Editing a minibinder against 5-formyltetrahydrofolate cyclo-ligase

The target was 5-formyltetrahydrofolate cyclo-ligase from Bacteroidota: MKPKAVLRKEFLQLRSTLTEEEIETFSHQIANHSLKLDIWDKSTYHIFLPIRKKNEVNTEFVLHILQGKDKNIVVSKSNFEDGSMFHYLLTDQTILKENEYGIPEPDEHSIEIKESKIDVVFVPLLAADRLGNRLGYGKGFYDRFLSNCKPDVIKIGLSFFEPTSFIIEHDEHDVKLDFLIHTKGVVSF

The starting binder was: SEFYETFKERIRRMRSPEDIEETARALIKLYREHRDSGDEEARREIKELMRAYYRQAREVYRSQ

The two are predicted to dock like this:
């Protein structure tokens, strides 16, 4: 098994080869494939806002789906000093400001949403394997966040890449995905 | 805007996964052109088209 640090470097490098046009096209394809899942009858959906400097999946297309269905949309602020996350309702009135790391965050007047209220989470990742293990950035934010969610929360990874052919290093504290959506389709775990 | 009525009708007529794919390719180009336009009406219209597109595409997939 390759060390996670080596894999992170490899997948970050692979993402860096994508042009802005490719990111947009692939992100739209990912959003299209999400329509094939039976997840859209839930009420409250958490979604990440992409870090443009890291060539993340552009979630604005999934946001269009959620907004068109009048769903409760939740976004987060991360506290890098203690590793906590706080979750807030996203509305047409929400003001987003980039923090010092280039991450868009909601303002302090937004309505806070408890983790227990979230039905579906769209999870950022660098890669996922065929068992639903994921490779993140190594900070543990989402493993902590997901462990605090209700047991039946639906966990959906969004990836430019198909699942890896190898198994990603994992332990008992790592939280697995329920689905992966990639540019060519959907995988159920 | 002229693109709005054209694409609204095109979206309404989607009936198959093939229609979805054809419309998606054309729509992403239009979206990139107008998303950050100084024309506020065009920005609003392209967002409305994207939402309408995803609603119709979901209905098409469900009916398959």
């Amino acid at each position: 098994m390759k060390p996670k640090a080596v894999l992170r470097k490899e997948f970050l490098q692979l993402r860096s080869t994508l042009t802005e046009e490719e990111i947009e096209t692939f992100s739209h394809q990912i959003a299209n494939h999400s329509l094939k899942l039976d997840i859209w009858d839930k009420s409250t959906y958490h979604i990440f806002l992409p870090i443009r400097k890291k060539n993340e999946v552009n979630t604005e297309f999934v946001l269009h789906i959620l907004q068109g269905k009048d769903k409760n949309i939740v976004v987060s602020k991360s506290n890098f000093e203690d590793g906590s996350m706080f979750h807030y309702l996203l509305t047409d009135q929400t003001i987003l400001k980039e923090n010092e790391y280039g991450i868009p965050e909601p303002d302090e007047h937004s309505i806070e949403i408890k983790e227990s209220k979230i039905d579906v989470v769209f999870v950022p990742l660098l890669a996922a394997d065929r068992l639903g293990n994921r490779l993140g950035y190594g900070k543990g934010f989402y493993d902590r966040f997901l462990s605090n969610c209700k047991p039946d929360v639906i966990k959906i990874g969004l990836s430019f890449f198909e699942p890896t052919s190898f198994i990603i290093e994992h332990d008992e504290h790592d939280v697995k995905l329920d689905f992966l959506i990639h540019t060519k389709g959907v995988v159920s775990f | 805007s002229e693109f709005y009525e054209t694409f609204k009708e095109r979206i309404r007529r989607m009936r198959s996964p093939e229609d979805i794919e054809e419309t998606a390719r054309a729509l992403i180009k239009l979206y990139r052109e107008h998303r950050d336009s100084g024309d506020e009406e065009a920005r609003r219209e392209i967002k409305e088209l994207m939402r309408a597109y995803y609603r119709q595409a979901r209905e098409v997939y469900r009916s398959q």

All structures and binding outcomes described here were computed, and none was measured in an experiment.

The first variant, R35M+Y54H, was predicted to impair binding severely. In the starting binder, the loop residue R35 formed salt bridges with target E24 and E60. Y54, on binder helix 3, hydrogen-bonded to target H28 and lay against a largely nonpolar patch that included A31, L35, F61, H64 and I65. The variant could not be placed reliably on the target, which may have reflected the lost charge, the smaller and more polar ring, or both.

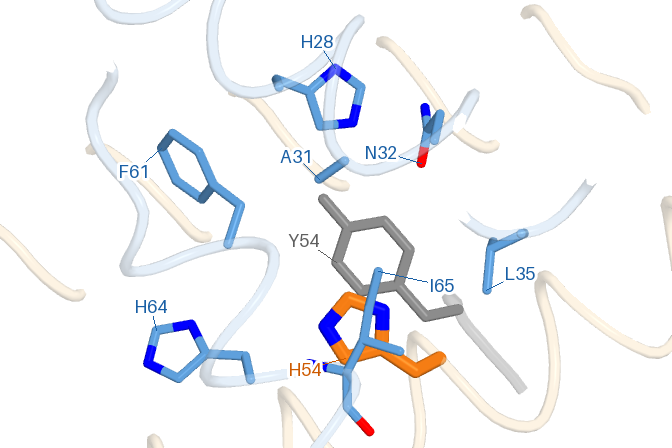
Binder edit Y54H, with the old side chain gray, the new one orange, and target residues including H28, F61, H64 and I65 blue. Here and below, any dashes link polar atoms that lie close in one sampled model; the discussion ignores those that don't recur across predictions.

Y31M+R58W also came out far behind the start in the prediction. On binder helix 2, methionine kept Y31's contact with target F61 but could not replace its hydrogen bonds to E60 and H64. On helix 3, R58 had hydrogen-bonded to the backbone of target L35 and L37 and touched L35 and W40, whereas tryptophan rested against target L35 and K69. Both edits gave up polar contacts, so this variant alone could not assign the blame.

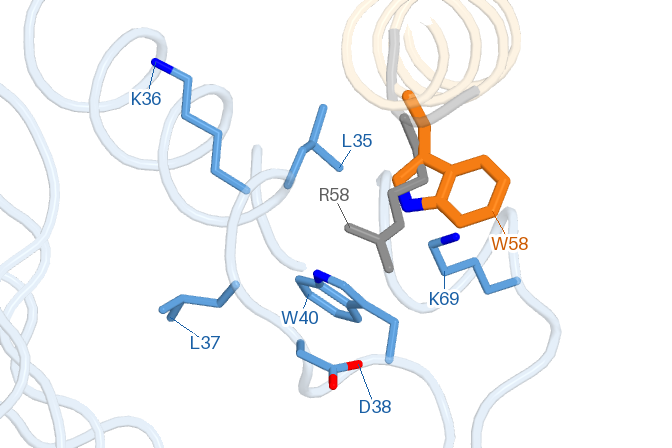
Binder edit R58W beside target L35, L37, W40 and K69.

R35K+R58W was predicted to improve binding and became the running best. Lysine retained the salt bridge to target E24, though not to E60. Tryptophan again met target L35 and K69, replacing an arginine whose positive charge had sat close to that of K69. Relief of this repulsion may have helped, although neither edit was tested alone. Since W58 made the same contacts in both variants, Y31M now looked the likelier cause of the previous setback.

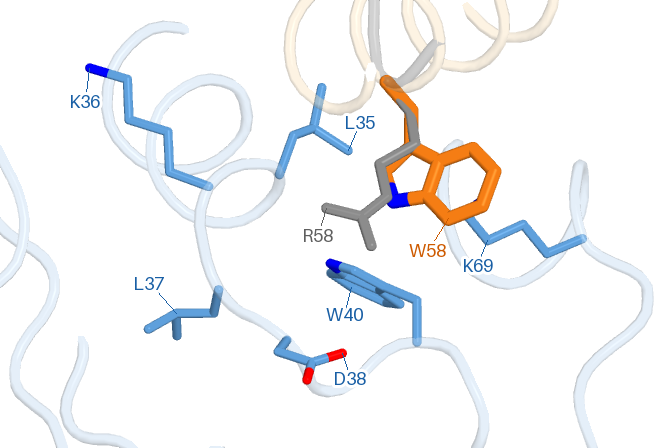
Binder edit R58W with target L35, K36, W40 and K69 around it.

With K35Q+R51Q added to this new running best, the modelled interaction got weaker. The neutral Q35 only grazed target E24, where lysine had formed a salt bridge. On binder helix 3, Q51 stayed against target H64 but lost the arginine's packing and hydrogen bond with Q67. Glutamine probably lacked the charge for one site and the reach for the other.

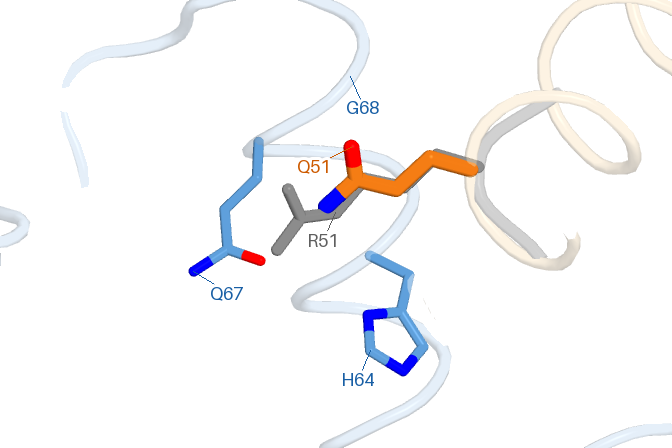
Binder edit R51Q near target H64, Q67 and G68.

I28E+K35M was predicted to destabilize the complex greatly. I28, on binder helix 2, had nestled against target E24, H28 and F61. No dependable binding arrangement emerged for the variant, so its new contacts were unknown. A plausible reading was that it put a carboxylate beside the target's acidic E24 and nonpolar F61 while removing the lysine that had paired with that glutamate.

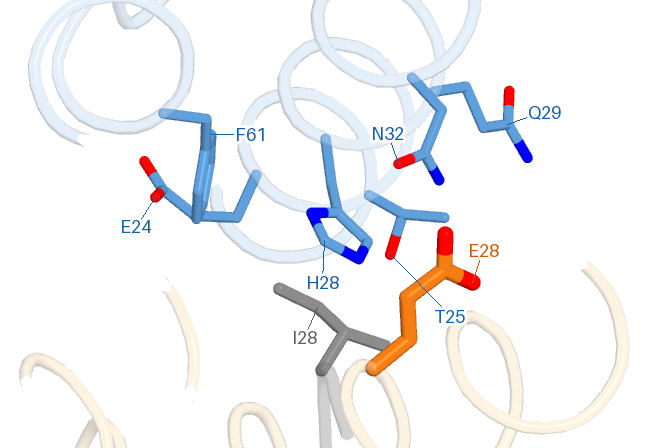
Binder edit I28E among target E24, T25, H28 and F61.

The prediction put A24H+W58L far behind the running best. On binder helix 2, alanine had touched only target H28, and the larger histidine reached N32 as well. Leucine at 58 still met target L35 and K69 and added W40. Despite some gains elsewhere, binder I28 lost contact with target F61, and binder Y53 with target H28, suggesting that the histidine crowded its neighbours.

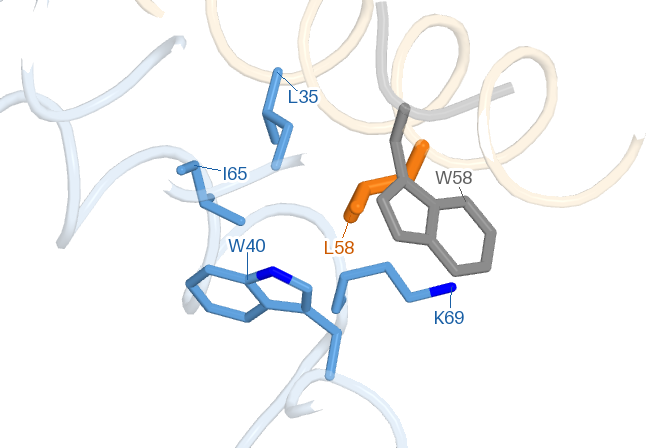
Binder edit W58L against target L35, W40, I65 and K69.

Y54L+Y61M, both on binder helix 3, made the modelled interaction much weaker. Y54 had covered the target patch around F61, H64 and I65 and hydrogen-bonded to H28, while binder Y61 had leaned on target L35 and K36. The model found no convincing fit for the variant. Both replacements were hydrophobic, so the broad, flat shape of a ring may have mattered at one or both positions.

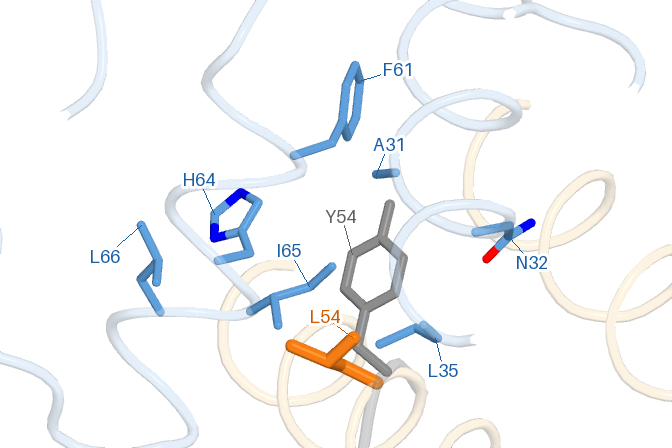
Binder edit Y54L, overlaid on the earlier design's pose, with target A31, L35, F61, H64 and I65.

A24H+M50L was predicted to impair binding sharply. This time binder H24 both touched and hydrogen-bonded to target H28, and leucine on helix 3 preserved methionine's contacts with target F61 and H64. The contacts did not explain so large a loss, though histidine at 24 had now appeared in two poor variants.

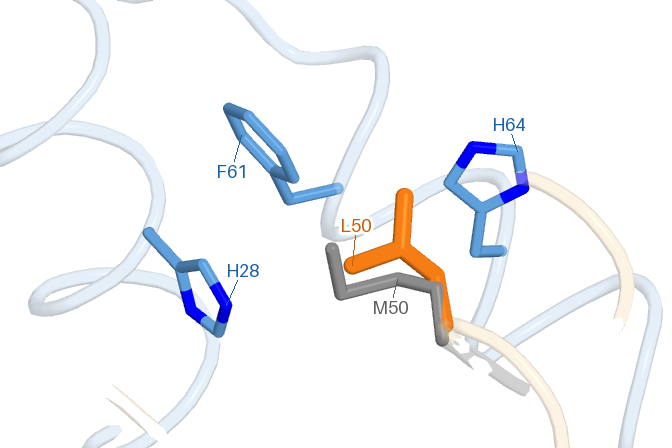
Binder edit M50L next to target H28, F61 and H64.

A24S+R55N came out ahead in the prediction, and both edits joined R35K+R58W in the running best. Where alanine had simply rested on target H28, serine hydrogen-bonded to H28 and N32, with a backbone hydrogen bond to H28 as well. Binder R32 also gained a salt bridge to target E24 and a hydrogen bond to the E21 backbone. Position 55, on helix 3, only skimmed the target near G68 before and after. The small, polar serine offered the more obvious explanation, but its effect was not isolated.

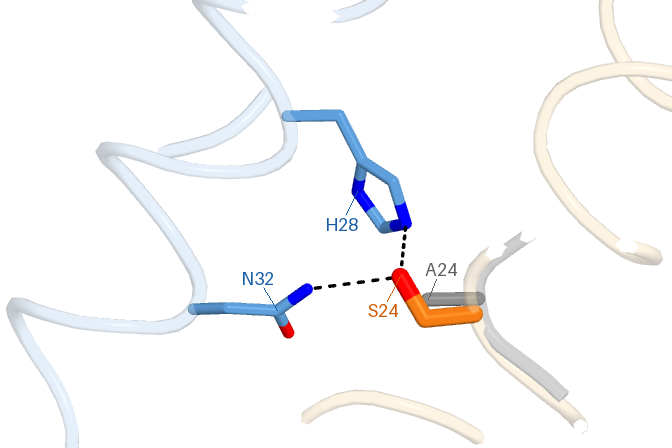
Binder edit A24S facing target H28 and N32.

R32Y+Y54M was predicted to destabilize the complex severely. R32, on binder helix 2, had been forming salt bridges with target E21 and E24 and a hydrogen bond with T25. Tyrosine could not supply that charge, and methionine at 54 offered no ring to the patch around target F61. Either loss could have contributed, but the variant's placement was too uncertain to read contacts from.

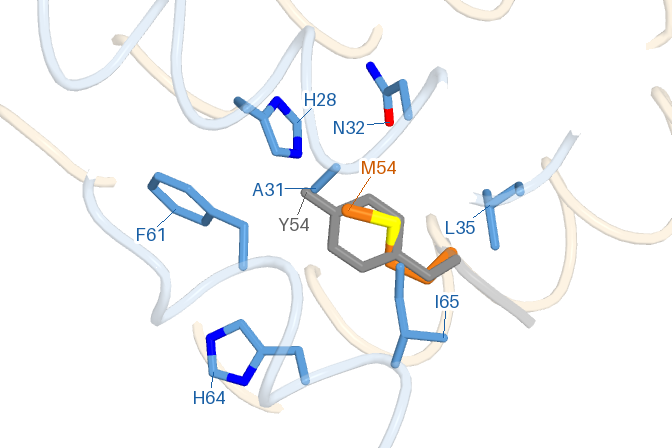
Binder edit Y54M amid target H28, A31, F61, H64 and I65.

R32F+R62L came out behind in the prediction. Phenylalanine lay along target E20, E21 and E24, offering a nonpolar ring to acids that arginine had paired with. Binder K35 also lost its salt bridge to target E24, and binder D36 came near the like-charged target E20. Position 62, on helix 3, made no lasting target contact in either form, so poorer charge matching around 32 seemed the likelier cause.

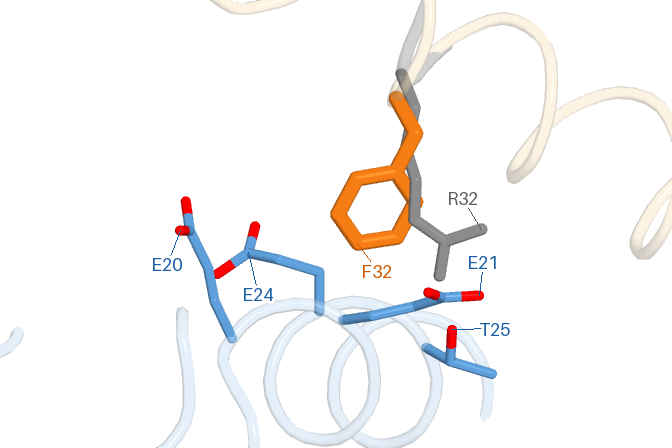
Binder edit R32F alongside target E20, E21, E24 and T25.

With Y53H+W58L, the modelled interaction got weaker. On binder helix 3, histidine kept the hydrogen bond to target N32 but lost the tyrosine's packing against H28 and N32. Leucine touched only target L35, whereas tryptophan in the running best spanned L35, W40 and K69. Both smaller side chains covered less of the target, which plausibly accounted for the decline.

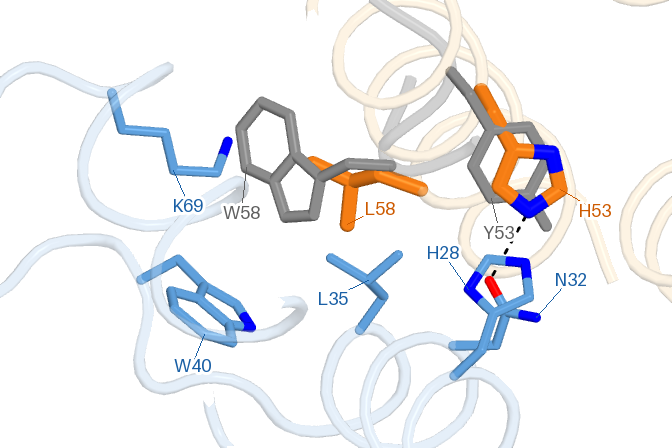
Binder edits Y53H+W58L with target H28, N32, L35, W40 and K69.

R32T+K35H was predicted to impair binding. The short threonine scarcely reached target E24 and made none of the arginine's polar contacts. Histidine exchanged the lysine's salt bridge for a hydrogen bond to target E20, which binder D36 again approached. That bond apparently could not make up for withdrawing positive charge from this acidic stretch.

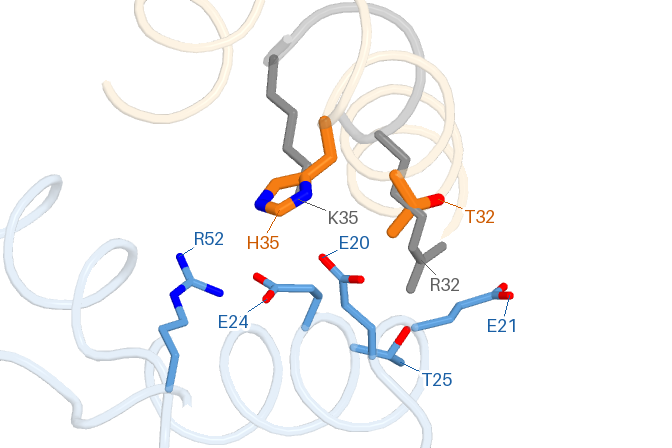
Binder edits R32T+K35H near target E20, E21, E24 and T25.

S24H+K47S fell far behind in the prediction. Histidine pressed against target H28 and Q29 without the serine's hydrogen bonds, and shortening K47 on binder helix 3 left little of its contact with target H64. Histidine at 24 had now fared badly with three different partner edits, which suggested that the site preferred a small residue.

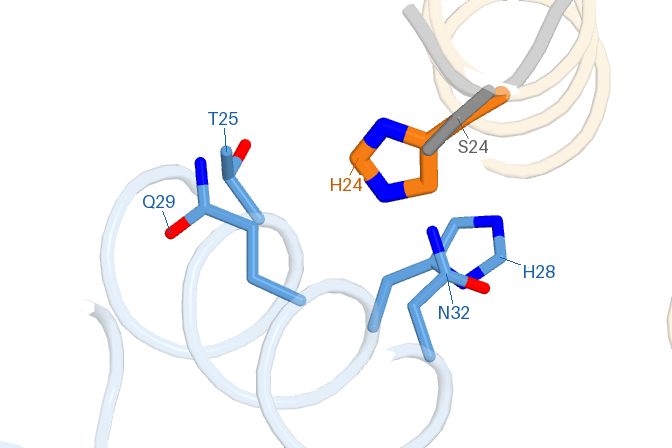
Binder edit S24H beside target T25, H28, Q29 and N32.

R51D+Y54F left predicted binding essentially unchanged and was not carried forward. Phenylalanine lost the hydrogen bond to target H28 but retained all of the tyrosine's packing. Aspartate gave up target Q67 while staying against H64 and gaining a backbone hydrogen bond with it. The ring at 54 therefore seemed to matter more than its hydroxyl, and the Q67 contact seemed dispensable, though the two edits could have offset each other.

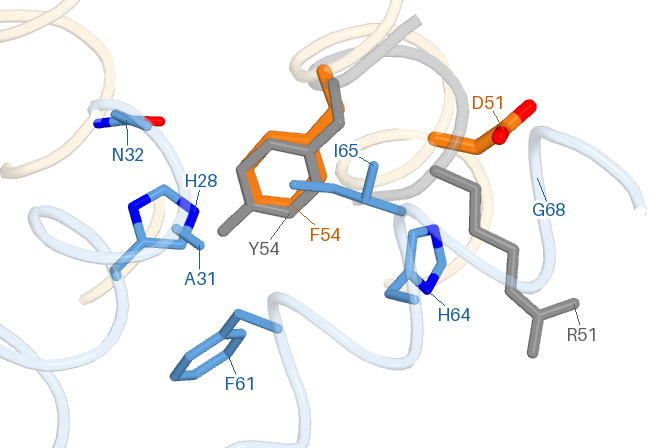
Binder edits R51D+Y54F with target H28, F61, H64, I65 and G68.

The best design overall carried A24S+R35K+R55N+R58W and was predicted to bind far better than the start, with a confidently modelled interface. Its sequence was: SEFYETFKERIRRMRSPEDIEETSRALIKLYREHKDSGDEEARREIKELMRAYYNQAWEVYRSQ

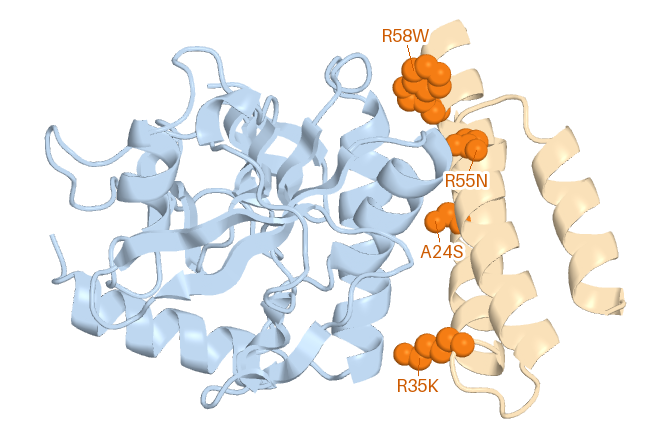
The whole final complex, with the target pale blue, the binder pale orange, and side chains that differ from the start as orange spheres.

Taken together, the predictions favored a binder that covered the target's nonpolar patch around F61, H64 and I65 with tyrosine or phenylalanine at 54, supported by binder I28, Y31 and M50. Y31 also supplied a hydrogen bond to target E60. Further along helix 3, the large aromatic side chains W58 and Y61 suited the surface around target L35. Near target H28 and N32, the preferred combination was a small hydrogen-bonding residue at 24 and tyrosine at 53. Opposite the acidic target E21 and E24, the predictions favored long, positive side chains, arginine at 32 and lysine at 35. Binder positions 55 and 62 made little direct contact, and 51 appeared adaptable.

The changes to avoid, as inferred from paired edits, were histidine at 24, an acid at 28, methionine at 31, loss of positive charge at 32 or 35, leucine in place of W58, and histidine, leucine or methionine in place of the six-membered ring at 54.